# An antibody Fv against a Saganbacteria redox-active protein

The target was a redox-active protein from Saganbacteria, possibly a single domain of it: MKSDEAIDNFFGRNGKKRLNCAQSVAAVFINNGFFSEEDFFDLKNCGFGKAPQGYCGSVYAAHCILGKVSKAKAEKFNNEFIAYAKFLTCKEIRMMEKIKCFQTVKKATELIEKILML

The starting Fv, with each chain numbered sequentially, was: VH: QVQLQESGPGLVKPSETLSLTCTVSGGSLRNNFWSWIRQPPGKGLEWIGYIYYGGNSDYNPSLKSRVTISVDTAKNQFSLNLNSVTAADTAVYYCARSAPVKVSGNLQITVMDVWGQGTPVTVSS VL: DIVMTQSPLSLPVTPGEPASMSCRSSQSLLDMVSLNKLDWYLQKPGQSPQLLIYLASNRFSGVSDRFSGSGSGTNFTLKISRVEAEDVGVYYCMQTFTRPRTFGPGTKVDIK

The predicted pose of the binder on its target:
């Protein structure tokens, strides 16, 4: 499962380097013809509320990936993630404590895979 | 109808801790964020920070080292502690409800929709 | 920190006439999902602030339709279609785009 791999990236399991939430999601989609290693590297400082506009790093990574394909797919991700988390911003999600960071990594990866039909 | 009321001492000595409480009536703390804002005399408004009813908070970076916001769900109250005060901390202090509002489908943002009356605090020897 | 500015700082008005004031931000307040993260508050004399407009253009519940907000990005306008005596006070804009949330210096509206 791509979401299992993303979680392993987040916790640094199974020989994987520990990554922030944005890169944990993005690493699973590198070299899919539209998301490059350079795009992945640009996410190195997007974890823990440091993504632009204070967005959840997992959400921001999804936008970077799906936005390469189409704006409509990025909007579909937003609608489904909002149904799950109600907020898109890191501080509100973390302050509510109903959803842990690794769960955002899992959910974002699942939604990207679903939306890209992988 | 939800109402908020600030309470605490109106005079605090320099270097001491300012402690204020906001009592919520006509509604519950649950499922809301709760904010503190201050207004120095004759000046504009400054956001201090907010807390979710479950206890997690976020603060203005300029005050973060001195401020703690806390919640007491049993008393339906939330509180502000500001350490090591100076004359610059003299202000009217407001509490406010930062309520989630749906704006597009299920997306939520927060707005400060209900404010307390404000309580003046003077820092003086 | 995002710096908010407002003009004019003082706005004398005549009841029955329209009034307009502006708010500017040091960076765009338009977020990733196309929301302008800007709210407007009125503080009447001797009172606490009250919410008028959220997300640049949405009137809060119970606010008169004489008030309207517009603008995007870095420039925002609040308009009063017909000023009433009860509109006296200081109007603040506040950005909610990033932390800390910051207020403008206010526009003081007085009857003249």
């Amino acid at each position: 499962m791509k979401s299992d791999e993303a979680i392993d990236n987040f916790f640094g399991r199974n020989g994987k380097k520990r990554l922030n939430c944005a890169q944990s999601v993005a690493a699973v989609f590198i070299n899919n013809g539209f998301f490059s290693e350079e795009d992945f590297f640009d996410l190195k400082n997007c974890g823990f509320g440091k993504a632009p506009q204070g967005y959840c790093g997992s959400v921001y990574a999804a936008h970077c990936i799906l936005g390469k394909v189409s704006k409509a797919k990025a909007e579909k991700f937003n609608n489904e993630f909002i149904a799950y988390a109600k907020f898109l911003t890191c501080k509100e999600i973390r302050m509510m404590e109903k959803i842990k960071c690794f769960q955002t990594v899992k959910k974002a990866t699942e939604l990207i895979e679903k939306i890209l039909m992988l | 109808q939800v109402q908020l009321q600030e309470s605490g001492p109106g005079l605090v000595k320099p270097s001491e801790t300012l402690s204020l409480t906001c009592t919520v009536s006509g509604g519950s703390l649950r499922n809301n964020f709760w904010s503190w804002i201050r207004q120095p005399p004759g000046k504009g408004l400054e956001w201090i920070g907010y807390i979710y009813y479950g206890g997690n908070s976020d603060y203005n970076p300029s005050l973060k080292s001195r401020v703690t916001i806390s919640v007491d769900t049993a008393k339906n109250q939330f509180s502000l502690n500001l350490n090591s005060v100076t004359a610059a901390d003299t202000a009217v202090y407001y509490c406010a409800r930062s309520a989630p509002v749906k704006v597009s489908g299920n997306l939520q943002i927060t707005v400060m929709d209900v404010w307390g009356q404000g309580t003046p605090v003077t820092v003086s020897s | 920190d995002i710096v908010m500015t407002q003009s004019p700082l003082s706005l004398p008005v005549t009841p029955g006439e329209p009034a307009s004031m502006s708010c500017r931000s040091s960076q765009s307040l338009l977020d990733m999902v196309s929301l302008n993260k800007l709210d407007w508050y009125l503080q009447k004399p001797g009172q606490s602030p009250q919410l008028l407009i959220y997300l640049a253009s949405n009137r809060f519940s119970g606010v008169s339709d004489r008030f309207s907000g517009s603008g995007s990005g870095t420039n925002f306008t609040l308009k009063i279609s017909r000023v009433e005596a009860e509109d006296v006070g200081v109007y603040y804009c506040m950005q909610t785009f990033t932390r800390p949330r910051t207020f403008g210096p206010g526009t003081k509206v007085d009857i003249k």

All structures here were predicted, and the effect of each change was deduced from a computed assessment of the interface rather than measured.

## The light-chain loops and heavy CDR3

Round 1 combined heavy Ser57Thr, light Asp31Leu and light Phe97Tyr, and the set was expected to hurt badly. In the parent, meaning the best design so far, light Asp31 hydrogen-bonded to target Tyr55 and lay against it. Light Phe97 rested on target Gln53, and heavy Ser57 only grazed target Met95.

The variant could not be placed on the target with confidence, so its contacts were unknown. A leucine side chain cannot hydrogen-bond, which made light Asp31Leu a reasonable suspect, though an unproven one. The starting design remained the parent.

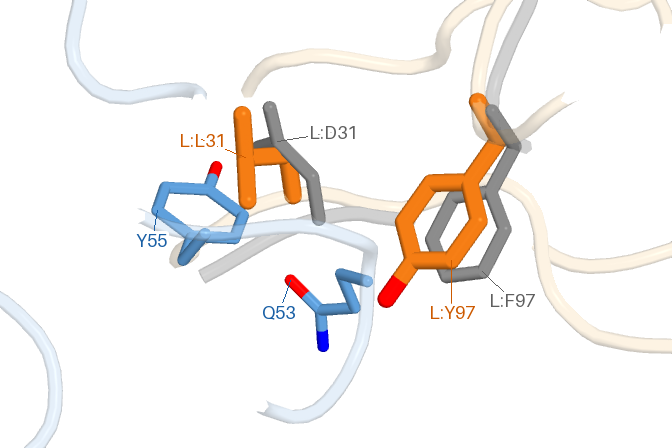
Light Asp31Leu and Phe97Tyr are laid onto the parent's pose near target Gln53 and Tyr55, with old side chains in gray, new ones in orange and target residues in blue. Here and below, any dashes link polar atoms that lie close in one sampled model; only those that persist from model to model count as bonds in the text.

Round 2 tried heavy Asn106His, heavy Gln108Asp and light Asp31Phe. These too were expected to hurt greatly, and were dropped. Heavy Asn106 had brushed target Ile82 and Lys86, while heavy Gln108 had lain along target Lys86 and Phe87, its backbone hydrogen-bonded to that of the lysine. Again no reliable pose emerged. Both rounds had replaced light Asp31, the polar partner of target Tyr55, with a hydrophobic residue, but neither separated that change from its companions.

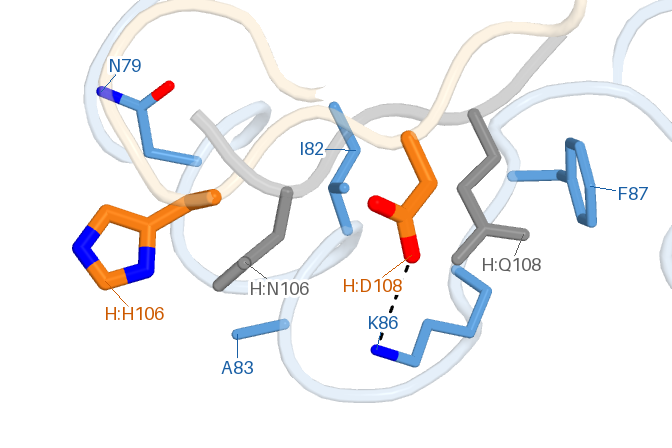
Heavy Gln108Asp and Asn106His are shown with target Asn79, Ile82, Ala83, Lys86 and Phe87.

Round 3 made a single change, light Phe97Gly, which was expected to help. Where the ring had pressed on target Gln53, glycine only skimmed target Gln53 and Gly54. Other contacts appeared, however: the backbone of light Ser28 hydrogen-bonded to target Gln53, light Asp31 settled against the same residue, and heavy Pro100 met target Phe87. Removing the bulky ring may have let the neighboring loops sit closer, so a visible contact need not be a useful one. This variant became the parent.

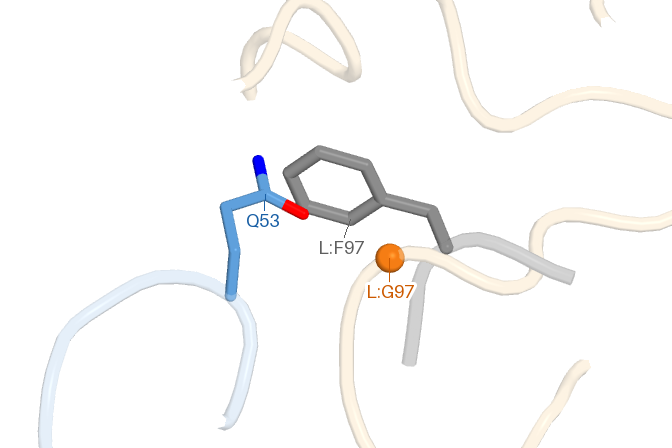
Light Phe97Gly is shown beside target Gln53.

In round 4, heavy Gln108Met was expected to make little difference, and the parent was retained. Methionine kept both the backbone hydrogen bond to target Lys86 and the packing against target Lys86 and Phe87. The two side chains are similar in length, and the bond involves only main-chain atoms, so the glutamine amide was apparently dispensable.

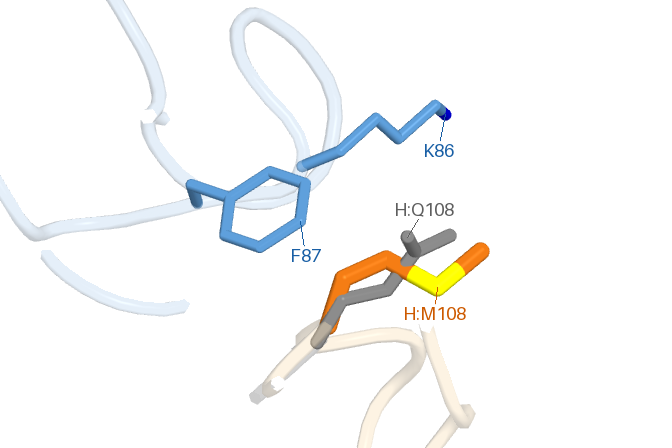
Heavy Gln108Met is shown with target Lys86 and Phe87.

Round 5 introduced light Arg101Tyr, a change expected to hurt. In the parent, this arginine formed a salt bridge with target Glu92. Tyrosine scarcely reached the glutamate, and heavy Leu107 also lost its contact with target Phe87. The likeliest explanation was that a neutral ring could not replace a positive charge opposite a carboxylate. Arginine stayed.

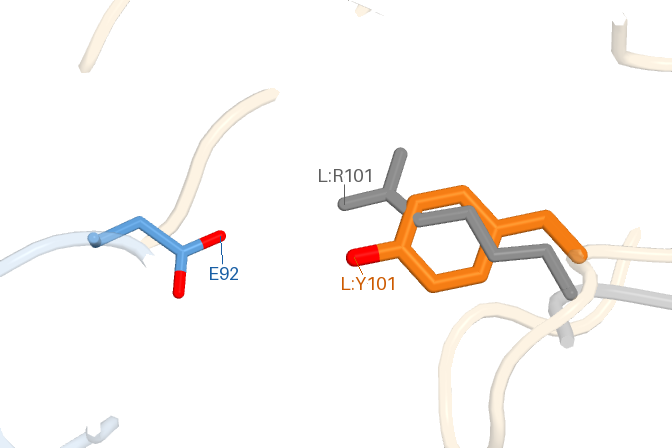
Light Arg101Tyr is shown beside target Glu92.

## The heavy-chain loops along target Ile82 to Glu97

Round 6 brought together heavy Phe33Leu, Asn106Asp and Gln108Met, which were expected to help greatly. Heavy Asn106 had made only glancing contact, whereas the aspartate formed a salt bridge with target Lys86 and packed against target Ile82 and Ala83. Heavy Met108 preserved the glutamine's contacts. Heavy Phe33 had covered target Glu92, Met95 and Met96, and the smaller leucine touched only Met95.

The whole pose also shifted. Heavy Arg30 gained a salt bridge with target Glu97, and heavy Asn31 hydrogen-bonded to the backbone of target Met95 and Met96. In exchange, heavy Tyr50 gave up its hydrogen bond to target Glu92 and its contact with target Met95, and heavy Tyr52 left target Met96.

The new charge pair and the smaller residue at heavy position 33 plausibly allowed a better fit, since heavy Gln108Met alone had been neutral. Neither was tested singly, so the credit belonged to the combination. All three changes were carried into the new parent.

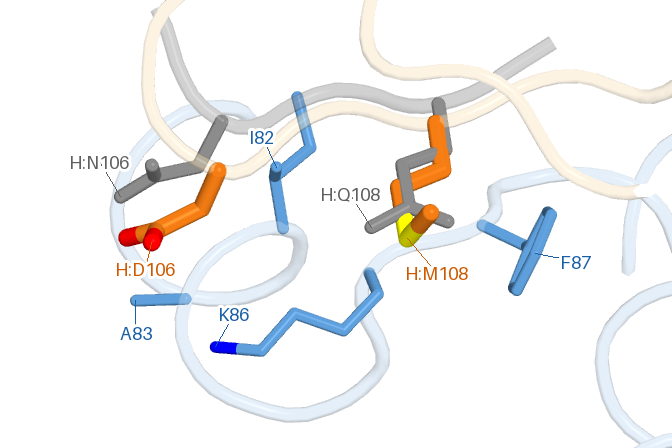
Heavy Gln108Met and Asn106Asp are shown with target Ile82, Ala83, Lys86 and Phe87.

Round 7 applied heavy Leu33Thr, Asp106Arg and Ile109His. The trio was expected to hurt severely and was not kept. Arginine at heavy position 106 lost the salt bridge to target Lys86 and the contact with target Ile82, retaining only target Ala83. Heavy Thr33 touched target Lys91 instead of Met95, while heavy His109, like the isoleucine before it, hardly met target Phe87 and Glu92. Reversing a charge beside a lysine was a likely cost, although the lost hydrophobic contact with target Met95 could also have mattered.

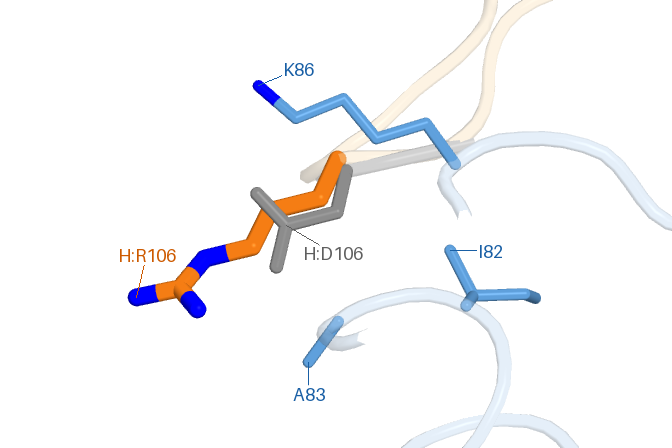
Heavy Asp106Arg is shown with target Ile82, Ala83 and Lys86.

## Light CDR3 and the heavy-chain contacts around target Met95

Light Arg99Gly, in round 8, was expected neither to help nor to hurt. This arginine had paired with target Glu92 in the starting design, but it had no stable target contact in the current parent, and glycine made none either. With the salt bridge already gone, there was apparently little to lose. The parent stood.

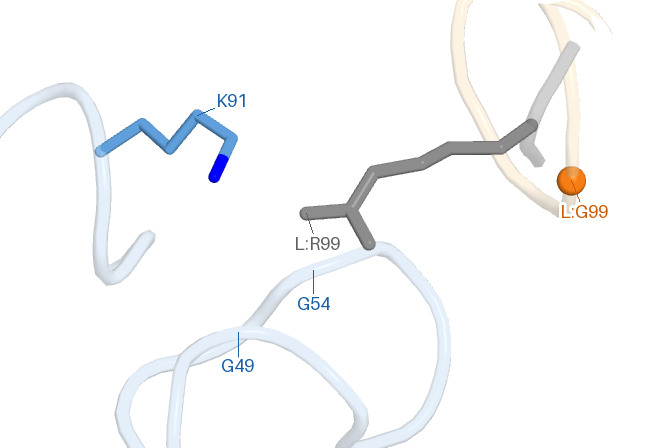
Light Arg99Gly is shown with target Gly49, Gly54 and Lys91.

Round 9 combined heavy Ser57Asp, heavy Thr110Asn and light Gly97Thr, and was expected to hurt a great deal. Heavy Thr110 had hydrogen-bonded to target Glu92 through both backbone and side chain, while packing against target Glu92 and Met95. Asparagine kept the bonds but lost the methionine, as did heavy Pro100.

Heavy position 57 made no lasting contact before or after. Light Thr97 leaned on target Gln53, and the backbone of light Met32 gained a hydrogen bond to that residue. Reduced packing around target Met95 was one possible cause of the decline, but this round alone could not assign it. None of the changes was kept.

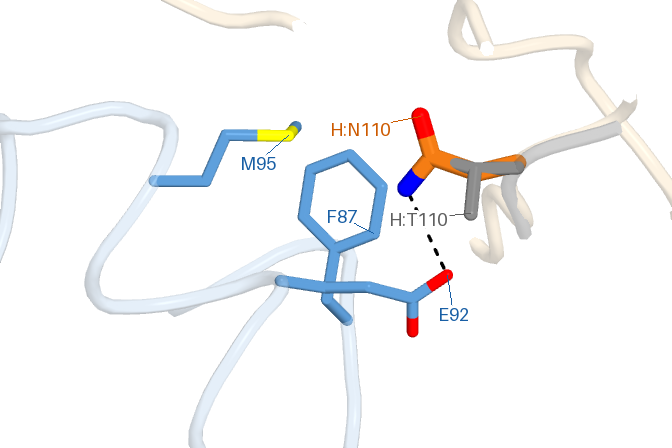
Heavy Thr110Asn is shown with target Phe87, Glu92 and Met95.

In round 10, heavy Tyr52Ser, light Asp31Asn and light Gly97Phe were together expected to hurt, leaving the parent in place. Heavy Tyr52 had spanned target Lys91, Arg94 and Met95 and hydrogen-bonded to the arginine, whereas serine reached only the methionine. Light Asn31 lost the aspartate's hydrogen bond to target Tyr55, and the restored light Phe97 lay on target Gln53 again.

Elsewhere, heavy Asn31 lost its bonds to the target backbone and heavy Tyr53 left target Glu97. New hydrogen bonds, from heavy Asn56 to target Arg94 and from the heavy Ser57 backbone to target Lys91, evidently did not compensate. Any of the three changes could have contributed, including the reversal of round 3.

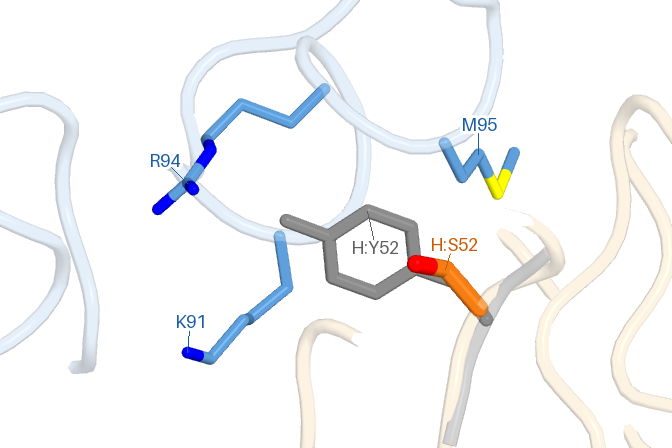
Heavy Tyr52Ser is shown with target Lys91, Arg94 and Met95.

Round 11 tested heavy Tyr53Leu, with no appreciable effect expected. The tyrosine had rested against target Glu97, which leucine only brushed, and heavy Tyr52 lost its hydrogen bond to target Arg94. Neither interaction therefore seemed essential. If heavy Tyr52Ser had done harm in round 10, lost ring packing was a likelier reason than that bond. The parent kept its tyrosine.

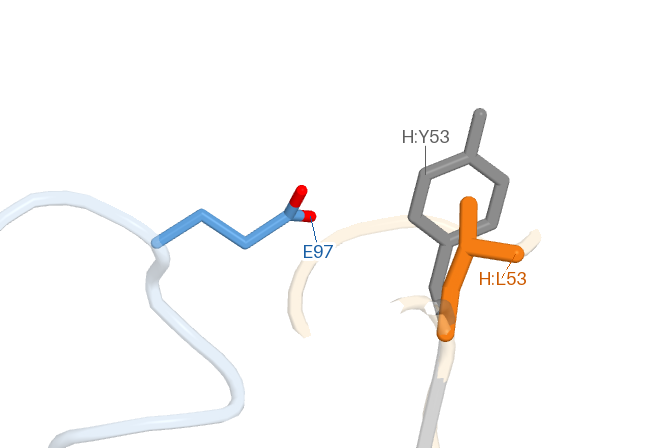
Heavy Tyr53Leu is shown beside target Glu97.

Round 12 tried light Arg99Thr, which was expected to leave matters much as they were and was not adopted. Neither residue held a consistent contact with the target. Together with the glycine result, this suggested a position tolerant of changes in size and charge.

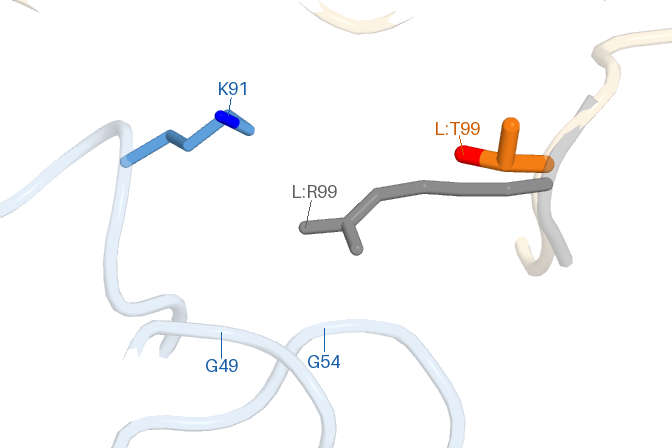
Light Arg99Thr is shown with target Gly49, Gly54 and Lys91.

## Heavy CDR1 and the stretch from heavy Leu107 to Thr110

Round 13 made the changes heavy Arg30Tyr, Leu33Gly and Leu107Val. They were expected to hurt badly and were discarded. In the parent, heavy Arg30 paired with target Glu97, heavy Leu33 touched target Met95, and heavy Leu107 nestled against target Ile82 and Leu88. The variant's pose was too uncertain to interpret. Removing a charge and shortening two hydrophobic side chains may have loosened several anchors at once, but their shares could not be separated.

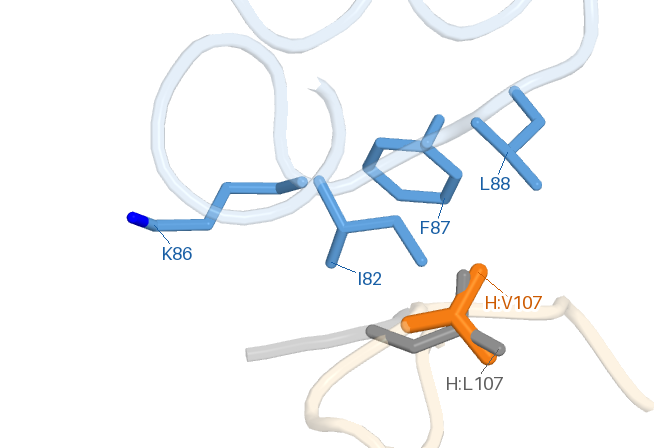
Heavy Leu107Val is shown with target Ile82, Lys86, Phe87 and Leu88.

For heavy Met108Leu in round 14, the expected effect was negligible. Leucine held the same backbone bond to target Lys86 and the same packing on target Lys86 and Phe87. Elsewhere, light Met32 gained contact with target Val59, and light Arg99 came near the like-charged target Lys50. Glutamine, methionine and leucine had now all served at heavy position 108, consistent with a role resting on the backbone and general side-chain bulk. Methionine remained.

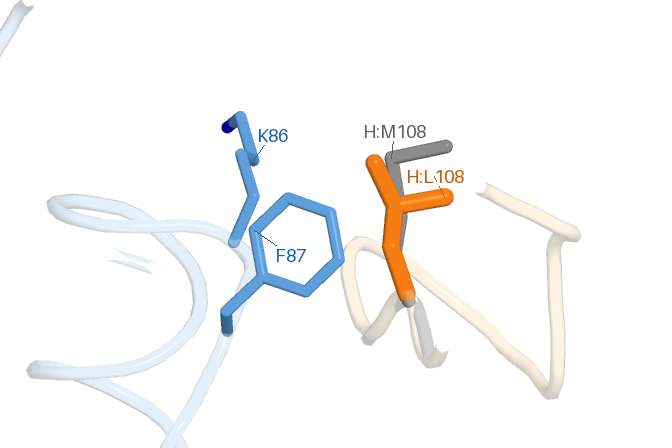
Heavy Met108Leu is shown with target Lys86 and Phe87.

Round 15 took heavy Thr110Asn on its own, and it was expected to hurt greatly. As in round 9, both hydrogen bonds to target Glu92 survived, while heavy positions 110 and 100 lost their packing on target Met95. Heavy Tyr52 also stopped packing against target Arg94, and light Arg99 approached another positive residue, target Lys91.

Threonine offers a methyl group beside its hydroxyl, so it can serve a polar and a nonpolar neighbor together. Asparagine apparently met only the polar need. This change could by itself have accounted for round 9, and threonine was retained.

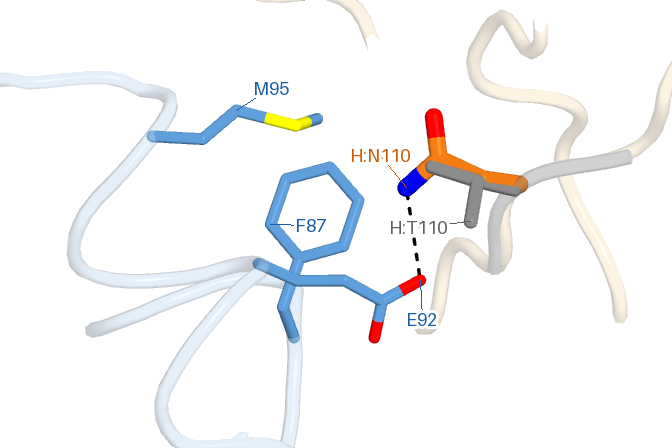
Heavy Thr110Asn is shown among target Phe87, Glu92 and Met95.

Round 16 introduced heavy Ile109Val, which was expected to be about neutral. Both side chains made only faint contact with target Phe87 and Glu92, so trimming one carbon probably removed little from the interface. The parent was unchanged.

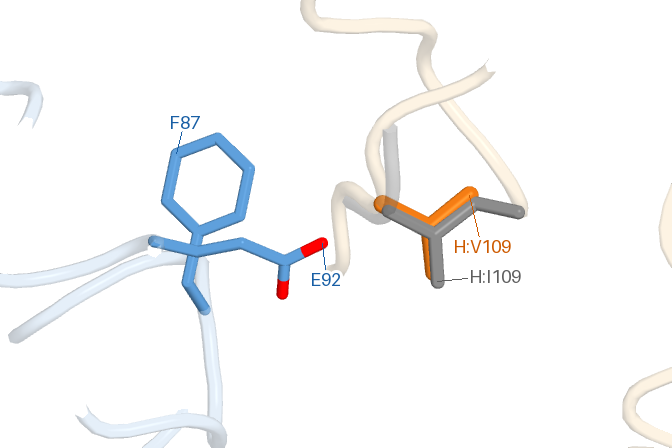
Heavy Ile109Val is shown with target Phe87 and Glu92.

## The whole interface

The best design was the one from round 6, carrying light Phe97Gly and heavy Phe33Leu, Asn106Asp and Gln108Met. Relative to the start, these changes were expected to help greatly, and the interface was predicted with confidence.

Its sequence was: VH: QVQLQESGPGLVKPSETLSLTCTVSGGSLRNNLWSWIRQPPGKGLEWIGYIYYGGNSDYNPSLKSRVTISVDTAKNQFSLNLNSVTAADTAVYYCARSAPVKVSGDLMITVMDVWGQGTPVTVSS VL: DIVMTQSPLSLPVTPGEPASMSCRSSQSLLDMVSLNKLDWYLQKPGQSPQLLIYLASNRFSGVSDRFSGSGSGTNFTLKISRVEAEDVGVYYCMQTGTRPRTFGPGTKVDIK

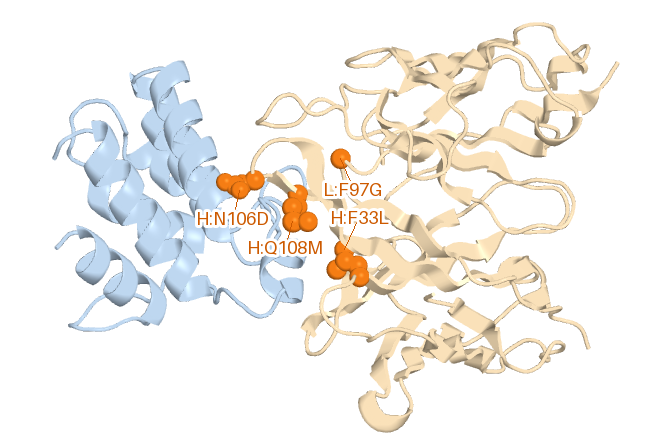
The final complex is shown with the target in pale blue, the binder in pale orange and the side chains that differ from the start as orange spheres.

The predictions favored a heavy CDR3 fitted closely to the target between Ile82 and Met95. The clearest single preference was for threonine at heavy position 110, bonding to target Glu92 while packing on target Met95. Combined changes also pointed to an acidic residue at heavy 106 facing target Lys86, and to leucines at heavy 33 and 107 against hydrophobic target side chains. Similarly indirect evidence supported a positive charge at heavy 30 near target Glu97 and an aromatic ring at heavy 52.

On the light chain, the predictions favored glycine over phenylalanine at 97, arginine over tyrosine at 101 and, less certainly, aspartate at 31 as the partner of target Tyr55. Heavy 53, 108 and 109 and light 99 tolerated the single changes tried. The changes to avoid, by these predictions, were those that put a bulky ring at light 97, broke the charge pairs with target Lys86 or Glu92, or stripped heavy CDR3 packing from target Met95, even when the hydrogen bonds to target Glu92 survived.